# Side-chain swaps in a minibinder against ribosomal protein bS6

The surface covered by the binder is a sheet of strands, with its neighbouring loops, on the small ribosomal subunit protein bS6 of Tremblaya princeps. Aliphatic and aromatic side chains lie here among several arginines. The 84-residue minibinder meets them mainly through its fourth helix and a short strand that pairs with the sheet's edge.

Target sequence: MTYYDIAYIVDPRSQDPASLESDITRHVTACGGVVHGLENWGVTVLAYPVNGATRAVRCQAGIECHSRALSSIRRTLAHSALRHLVMKRRRNITDALLLALRAGAEGNSPRRRK

Starting binder: DKKLLKKIFKERGSKEYKEIFEKYGDEILKYVKELREKGSKEALKKIVKLLKKYIKSESFLFILLSDINFNFGLPDFEFDFDEQ

In silico complex, binder last:
């Protein structure tokens, strides 16, 4: 099992972000993985249009899965999302702990919800 | 393009945005253009290497890199944070 962060953007006119989150969850859990977080960060404006889209929903996922499950997820995102980016990590810092460490450093209070 | 990059750093990078943007903004933009126009994986690695000098949080670096990627219409990438 390996930890991955996935950032992706979705054209809400052609793809429901919630359905895509469900698809990601199915791929991860079907192979015995764990979804650590799914976040929808709302609509953002694209300065460089993608496939005719000038707006997209910005989404984030933190997962733990086998590389073959990631490959399936990436194929789904390549088909259904406008763009995606993946970062492989060797260790899991829980999202709550990581957010607390960043907020505790007192750097970006406007970005902090808790 | 330079204004767009400045906006991205300002939105995500608090105090450090001025130092990074002022020192390296033009260099980052050069690599962004290479990525957008040619898909240069070497340009991506240079951006990551540069950002890692000032950003120690894996998650924050990824968020900033993702903002750059999406705002400039760059190709899809997978990378290993610990591989350089």
């Amino acid at each position: 099992m390996t930890y991955y962060d996935i950032a992706y953007i979705v054209d809400p006119r052609s793809q429901d972000p919630a359905s895509l989150e469900s698809d990601i969850t199915r791929h991860v859990t079907a192979c015995g993985g764990v979804v650590h977080g799914l976040e929808n960060w709302g609509v953002t404006v694209l300065a460089y249009p993608v496939n005719g889209a000038t707006r997209a929903v910005r989404c984030q996922a933190g997962i733990e899965c086998h590389s073959r499950a990631l490959s399936s997820i990436r194929r789904t995102l390549a088909h259904s999302a406008l763009r995606h980016l993946v970062m492989k990590r060797r260790r899991n810092i829980t999202d709550a702990l990581l957010l607390a460490l960043r907020a505790g450093a007192e750097g970006n209070s406007p970005r902090r919800r808790k | 393009d330079k204004k767009l990059l400045k906006k991205i750093f300002k939105e995500r990078g608090s105090k450090e945005y001025k130092e990074i943007f002022e020192k390296y903004g033009d260099e980052i933009l050069k690599y962004v253009k290479e990525l957008r126009e040619k898909g240069s994986k070497e340009a991506l690695k240079k951006i990551v290497k540069l950002l890692k000098k000032y950003i120690k949080s894996e998650s924050f670096l990824f968020i900033l890199l993702s903002d750059i990627n999406f705002n400039f219409g760059l190709p899809d990438f997978e990378f290993d944070f610990d591989e350089q």

All structures and outcomes are computational predictions, untested by experiment. Each design makes one swap in the template, the best binder so far, and is compared with it.

## E83N

The binder is altered by E83N, and its predicted grip stays about as it was. Neither side chain at this loop position holds a lasting contact with the target, so the charge appears dispensable.

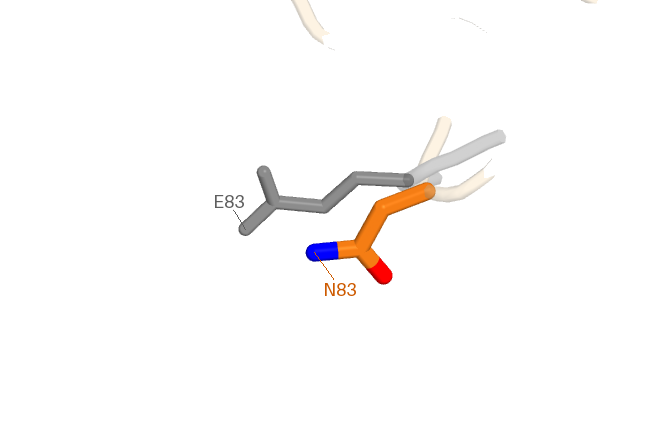
E83N, with the old side chain in gray and the new in orange; target residues, blue in these close-ups, are too distant to appear. Dashes in these pictures mark polar contacts in a single prediction; only those that persist from model to model count as bonds in the text.

## L74F

The model estimates that L74F diminishes binding. The leucine's backbone hydrogen-bonds to target R83, whereas phenylalanine only grazes that residue, and binder R36 also loses its bond to target Y48. The ring may disturb the loop's placement.

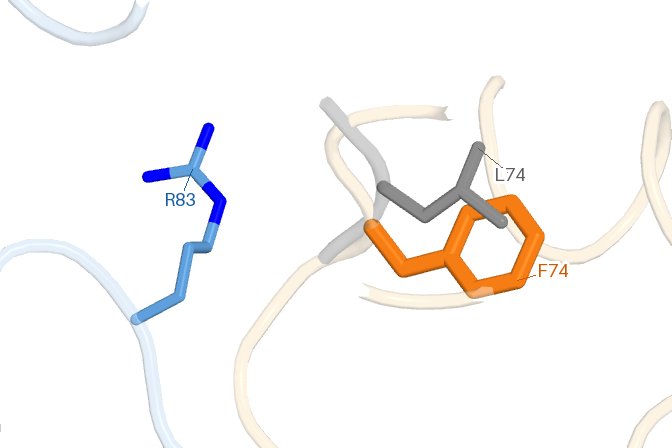
L74F beside target R83.

## D82E

Against the template, D82E is predicted to leave binding essentially unchanged. Glutamate still rests against target R90 but lacks the aspartate's salt bridge, which suggests that this pairing near the binder's end adds little.

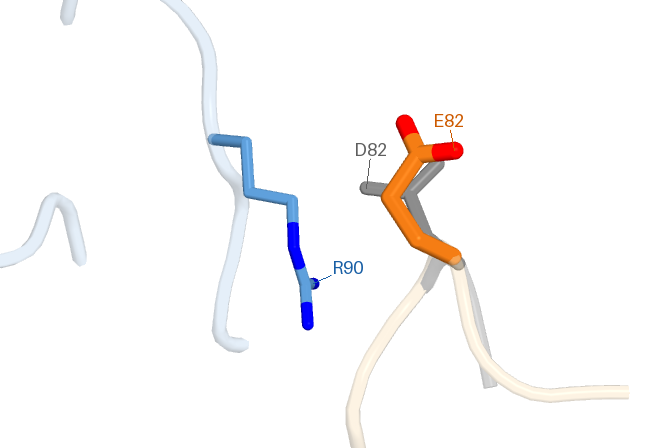
D82E beside target R90.

## F72I

For F72I, the predicted outcome is a loss of affinity. The phenylalanine, in the fourth helix, lies against target Y48, which isoleucine scarcely reaches. Binder R36 again loses its bond to that tyrosine. A broad ring probably suits this aromatic partner better than a short, branched chain.

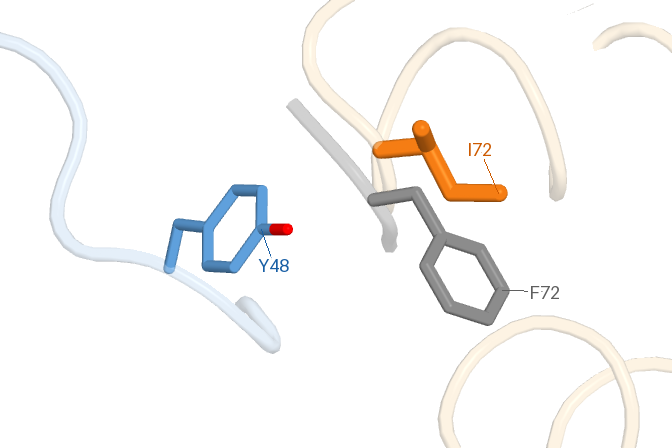
F72I beside target Y48.

## D76N

The modelled interface after D76N is plausibly more stable, and this design becomes the template. Like aspartate, asparagine sits in the loop against target R83 and H84 and hydrogen-bonds to the histidine's side chain and backbone. Farther off, binder E58 gains bonds to the backbone of target R90 and R91. The unchanged local contacts do not explain the gain, but a negative charge is evidently unnecessary here.

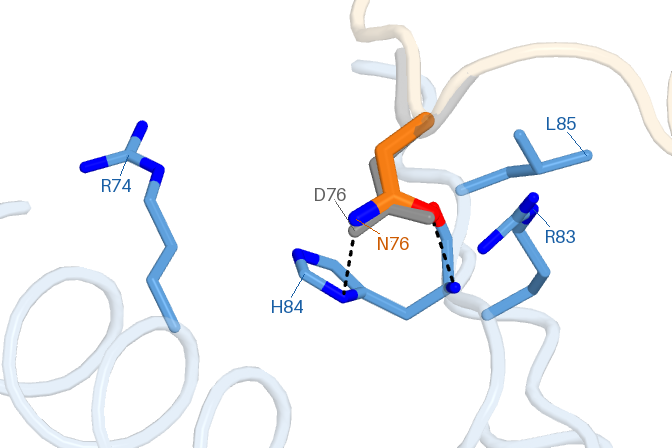
D76N among target R74, R83, H84 and L85.

## G73N

Given G73N, the design is expected to fall short of the template in binding. The loop glycine only brushes target Y48 and R83, while asparagine meets target V50 and hydrogen-bonds to R83. However, binder R36 no longer leans on target Y48, and binder E58 leaves target R90. These losses may outweigh the new contacts.

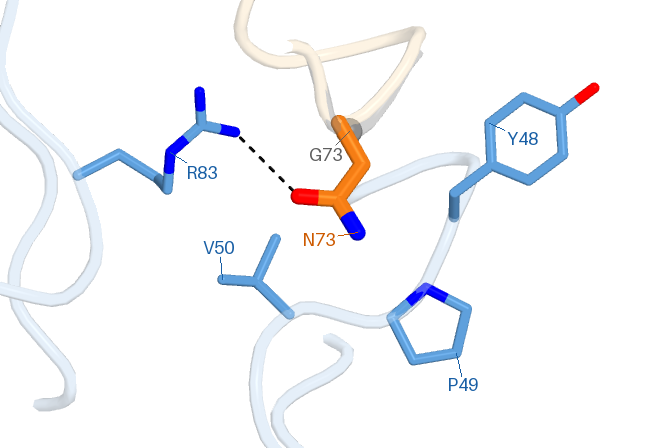
G73N among target Y48, P49, V50 and R83.

## E11M

The swap E11M loosens the binder's predicted grip. In the template, this first-helix glutamate only skims target S109, and methionine finds no lasting partner. Binder E58 loses its bonds to target R90 and R91, but nothing local accounts for the result.

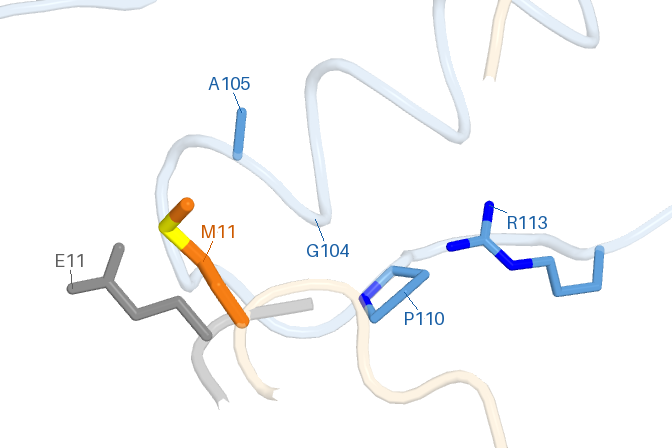
E11M near target G104, A105, P110 and R113.

## E58Q

The model estimates that E58Q makes little difference to binding. Glutamine, in the fourth helix, gives up the bonds to the backbone of target R90 and R91 and settles against R89. Those bonds therefore seem expendable, and their loss alone is a weak explanation for other outcomes.

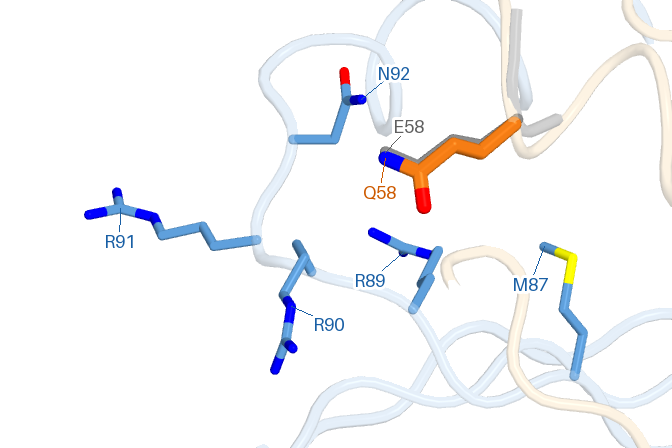
E58Q near target M87, R89, R90, R91 and N92.

## F70I

Against the template, F70I is predicted to give a comparable binder. The phenylalanine reaches from the fourth helix across target A7, Y8, I9, R58, R83 and L85, of which isoleucine retains only I9 and R58. Binder S66 gains a hydrogen bond to target R58. The ring's full coverage is apparently not essential.

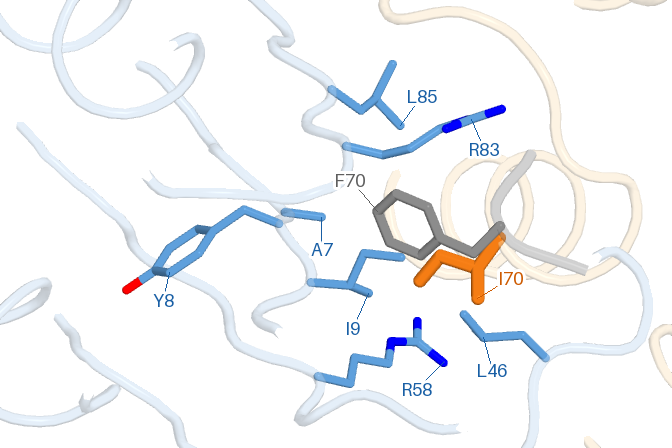
F70I among target A7, Y8, I9, L46, R58, R83 and L85.

## L74E

For L74E, the prediction is a loss of affinity. Although its charge might seem to suit target R83, glutamate hardly meets the arginine, and the backbone hydrogen bond disappears. As with phenylalanine, losing that bond is a plausible cause.

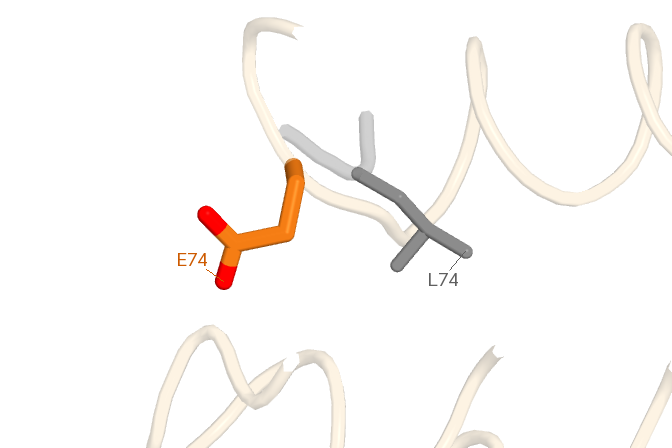
L74E, with the old binder superimposed on the new pose and no target residue close enough to draw.

## F70L

The modelled interface after F70L is plausibly far less stable. Leucine keeps target I9, R58 and R83 but releases A7, Y8 and L85. Isoleucine loses these too without penalty, so reduced coverage does not explain the large drop. The two isomers branch differently, and their shape may matter.

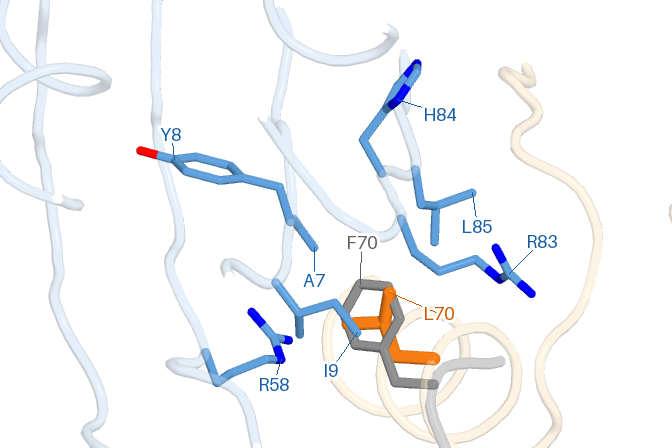
F70L among target A7, Y8, I9, R58, R83, H84 and L85.

## D1W

Given D1W, the design is expected to bind less well than the template. At the binder's N-terminus, tryptophan preserves the hydrogen bond to target Y48 and adds nonpolar contact with it. Binder E58 loses its bonds to the target backbone, but the contacts offer no clear cause.

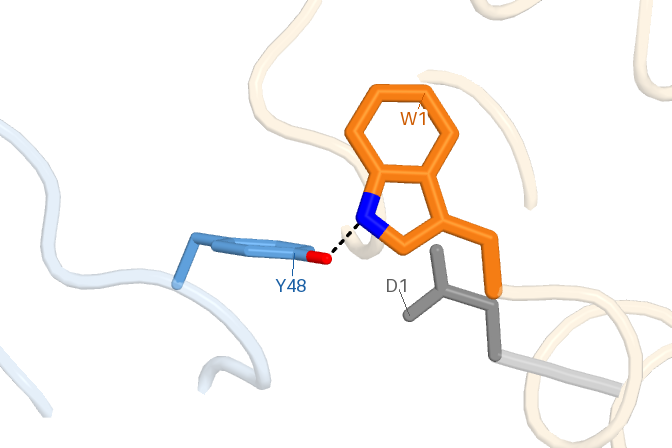
D1W beside target Y48.

## F62L

The binder is altered by F62L, which weakens its predicted grip. From the fourth helix, phenylalanine spans target D5, I6, A7, Q60, L85, V86 and M87. Leucine no longer reaches I6 or V86, and probably fills this largely hydrophobic patch less completely.

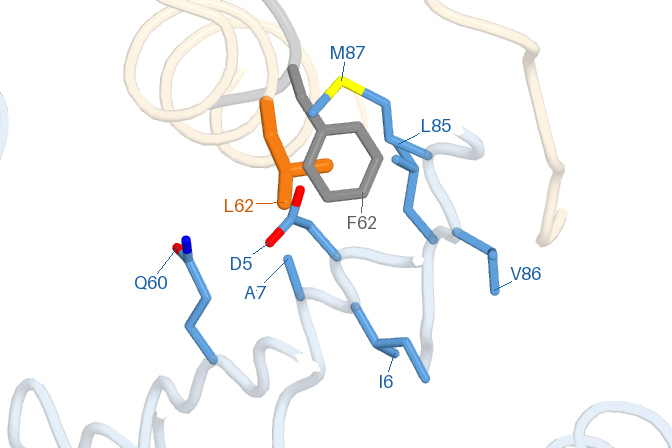
F62L among target D5, I6, A7, Q60, L85, V86 and M87.

## F77G

The model estimates that F77G boosts binding, and this design becomes the template. The binder's strand loses a ring that lay on target L85, but keeps its backbone pairing with V86 and extends it to H84. Binder L65 now contacts target L85, binder F70 meets target H84, and binder N71 forms a backbone bond with target Y48. Removing bulk may let both strand and helix seat more closely.

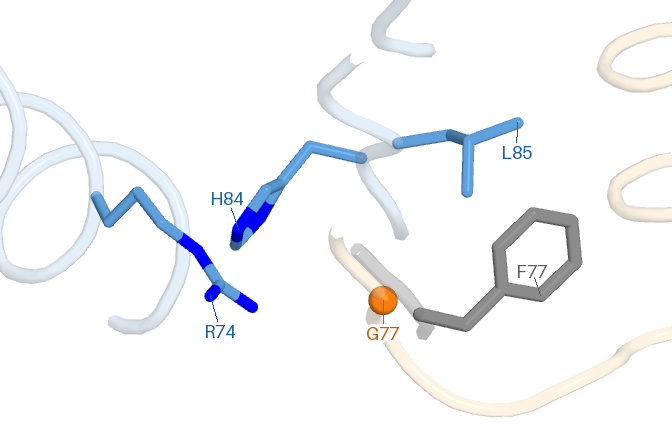
F77G near target R74, H84 and L85.

## G73N with G77 present

Against the new template, G73N is predicted to leave binding about the same. Asparagine again reaches target V50 and bonds to R83, while binder R36 loses hold of target Y48. The same swap carries a cost in the earlier template, so its effect appears to depend on context.

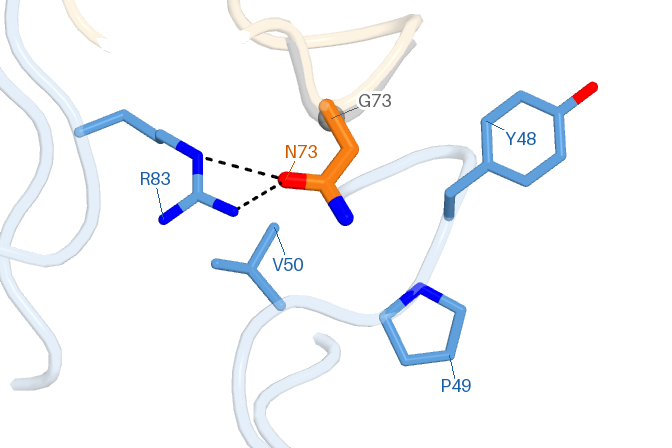
G73N near target Y48, P49, V50 and R83.

## E78Q

For E78Q, the predicted outcome is no appreciable change in affinity. The strand's glutamate forms a salt bridge with target R74 and lies against V86. Glutamine keeps the V86 contact and hydrogen-bonds to R74, so a neutral polar group seems sufficient.

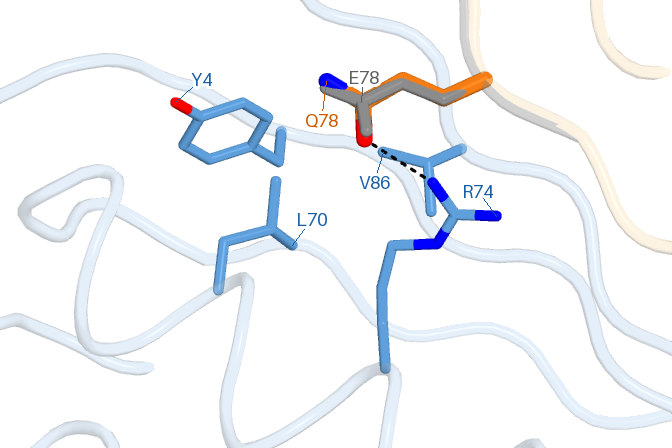
E78Q among target Y4, L70, R74 and V86.

## L74N

The modelled interface after L74N is plausibly as stable as before. Asparagine preserves the backbone bond to target R83 that phenylalanine and glutamate lose. Although the template differs, this supports the inference that loop geometry matters more here than hydrophobicity.

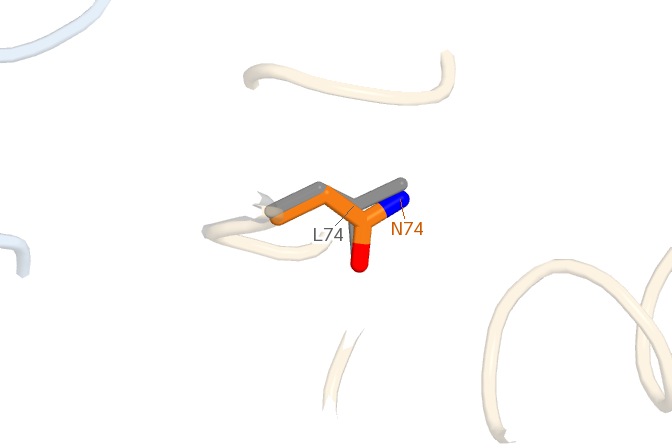
L74N, with no target residue close enough to draw.

## E78G

Given E78G, the design is expected to fall far short of the template in binding. Glycine engages neither target R74 nor V86, and the binder moves on the target, with its L65 leaving target L85. Since glutamine is tolerated, the likely cause is the missing side chain, perhaps with added strand flexibility, rather than the missing charge.

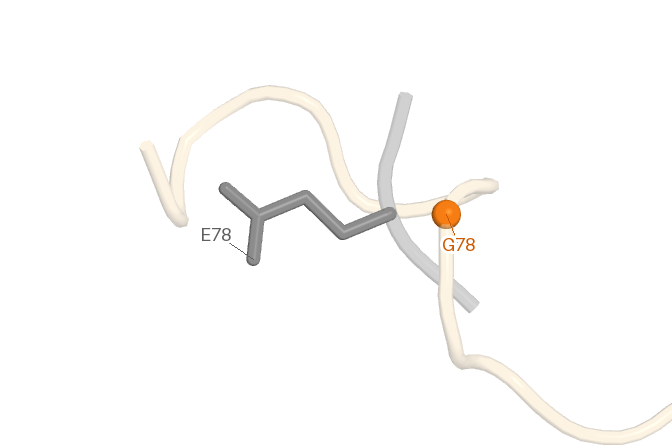
E78G, with the old binder superimposed on the new pose and no target residue close enough to draw.

## R12V

The swap R12V keeps the predicted grip much as it was. The first-helix arginine sits near the like charge of target R58, while valine merely brushes target G107. Any relief from repulsion may be small, or offset as binder I63 loses contact with target W41.

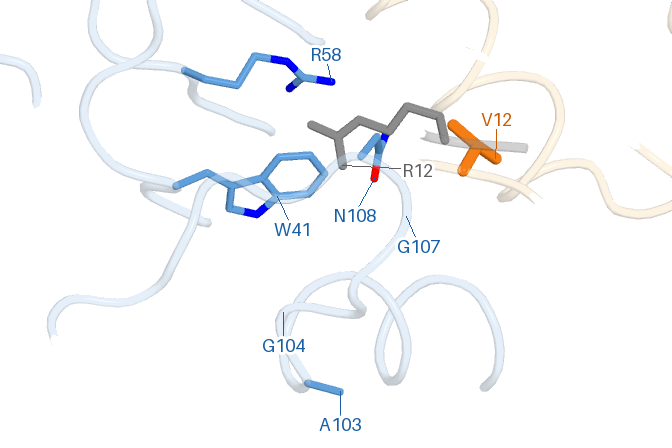
R12V near target W41, R58, A103, G104, G107 and N108.

## What bS6 asks of a binder

The best design carries D76N and F77G. It is predicted to bind far better than the starting binder, with a confidently modelled interface.

Final binder: DKKLLKKIFKERGSKEYKEIFEKYGDEILKYVKELREKGSKEALKKIVKLLKKYIKSESFLFILLSDINFNFGLPNGEFDFDEQ

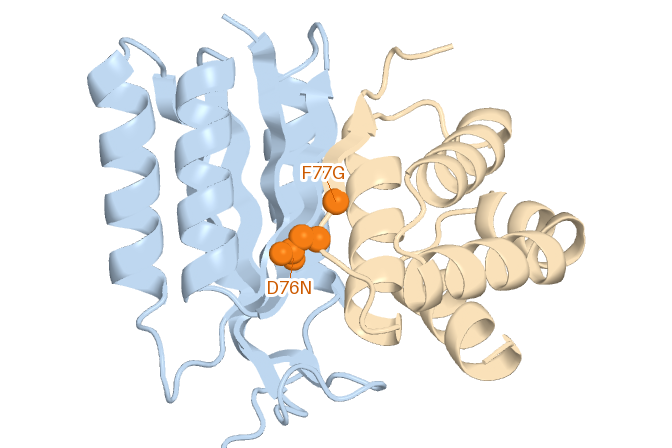
The final complex, with the target in pale blue, the binder in pale orange and the side chains that differ from the start as orange spheres.

The predictions favor a strand that pairs with the backbone of target H84, V86 and K88 through binder G77, F79 and F81. They prefer asparagine to aspartate at binder position 76 and glycine to phenylalanine at 77. Position 78 needs a side chain that reaches target R74 and V86, and either glutamate or glutamine serves.

In the fourth helix, they favor phenylalanine at 62, over target A7, L85 and M87, and at 72, against target Y48. Position 70 accepts phenylalanine or isoleucine, and loop position 74 accepts leucine or asparagine, both of which keep the backbone bond to target R83. Charge appears optional at binder positions 12, 58 and 83.

The swaps most disfavored in the predictions are F70L and E78G, followed by smaller aliphatic residues at 62 or 72, phenylalanine or glutamate at 74, D1W and E11M. Extra contacts, as with D1W or G73N, do not by themselves improve predicted binding.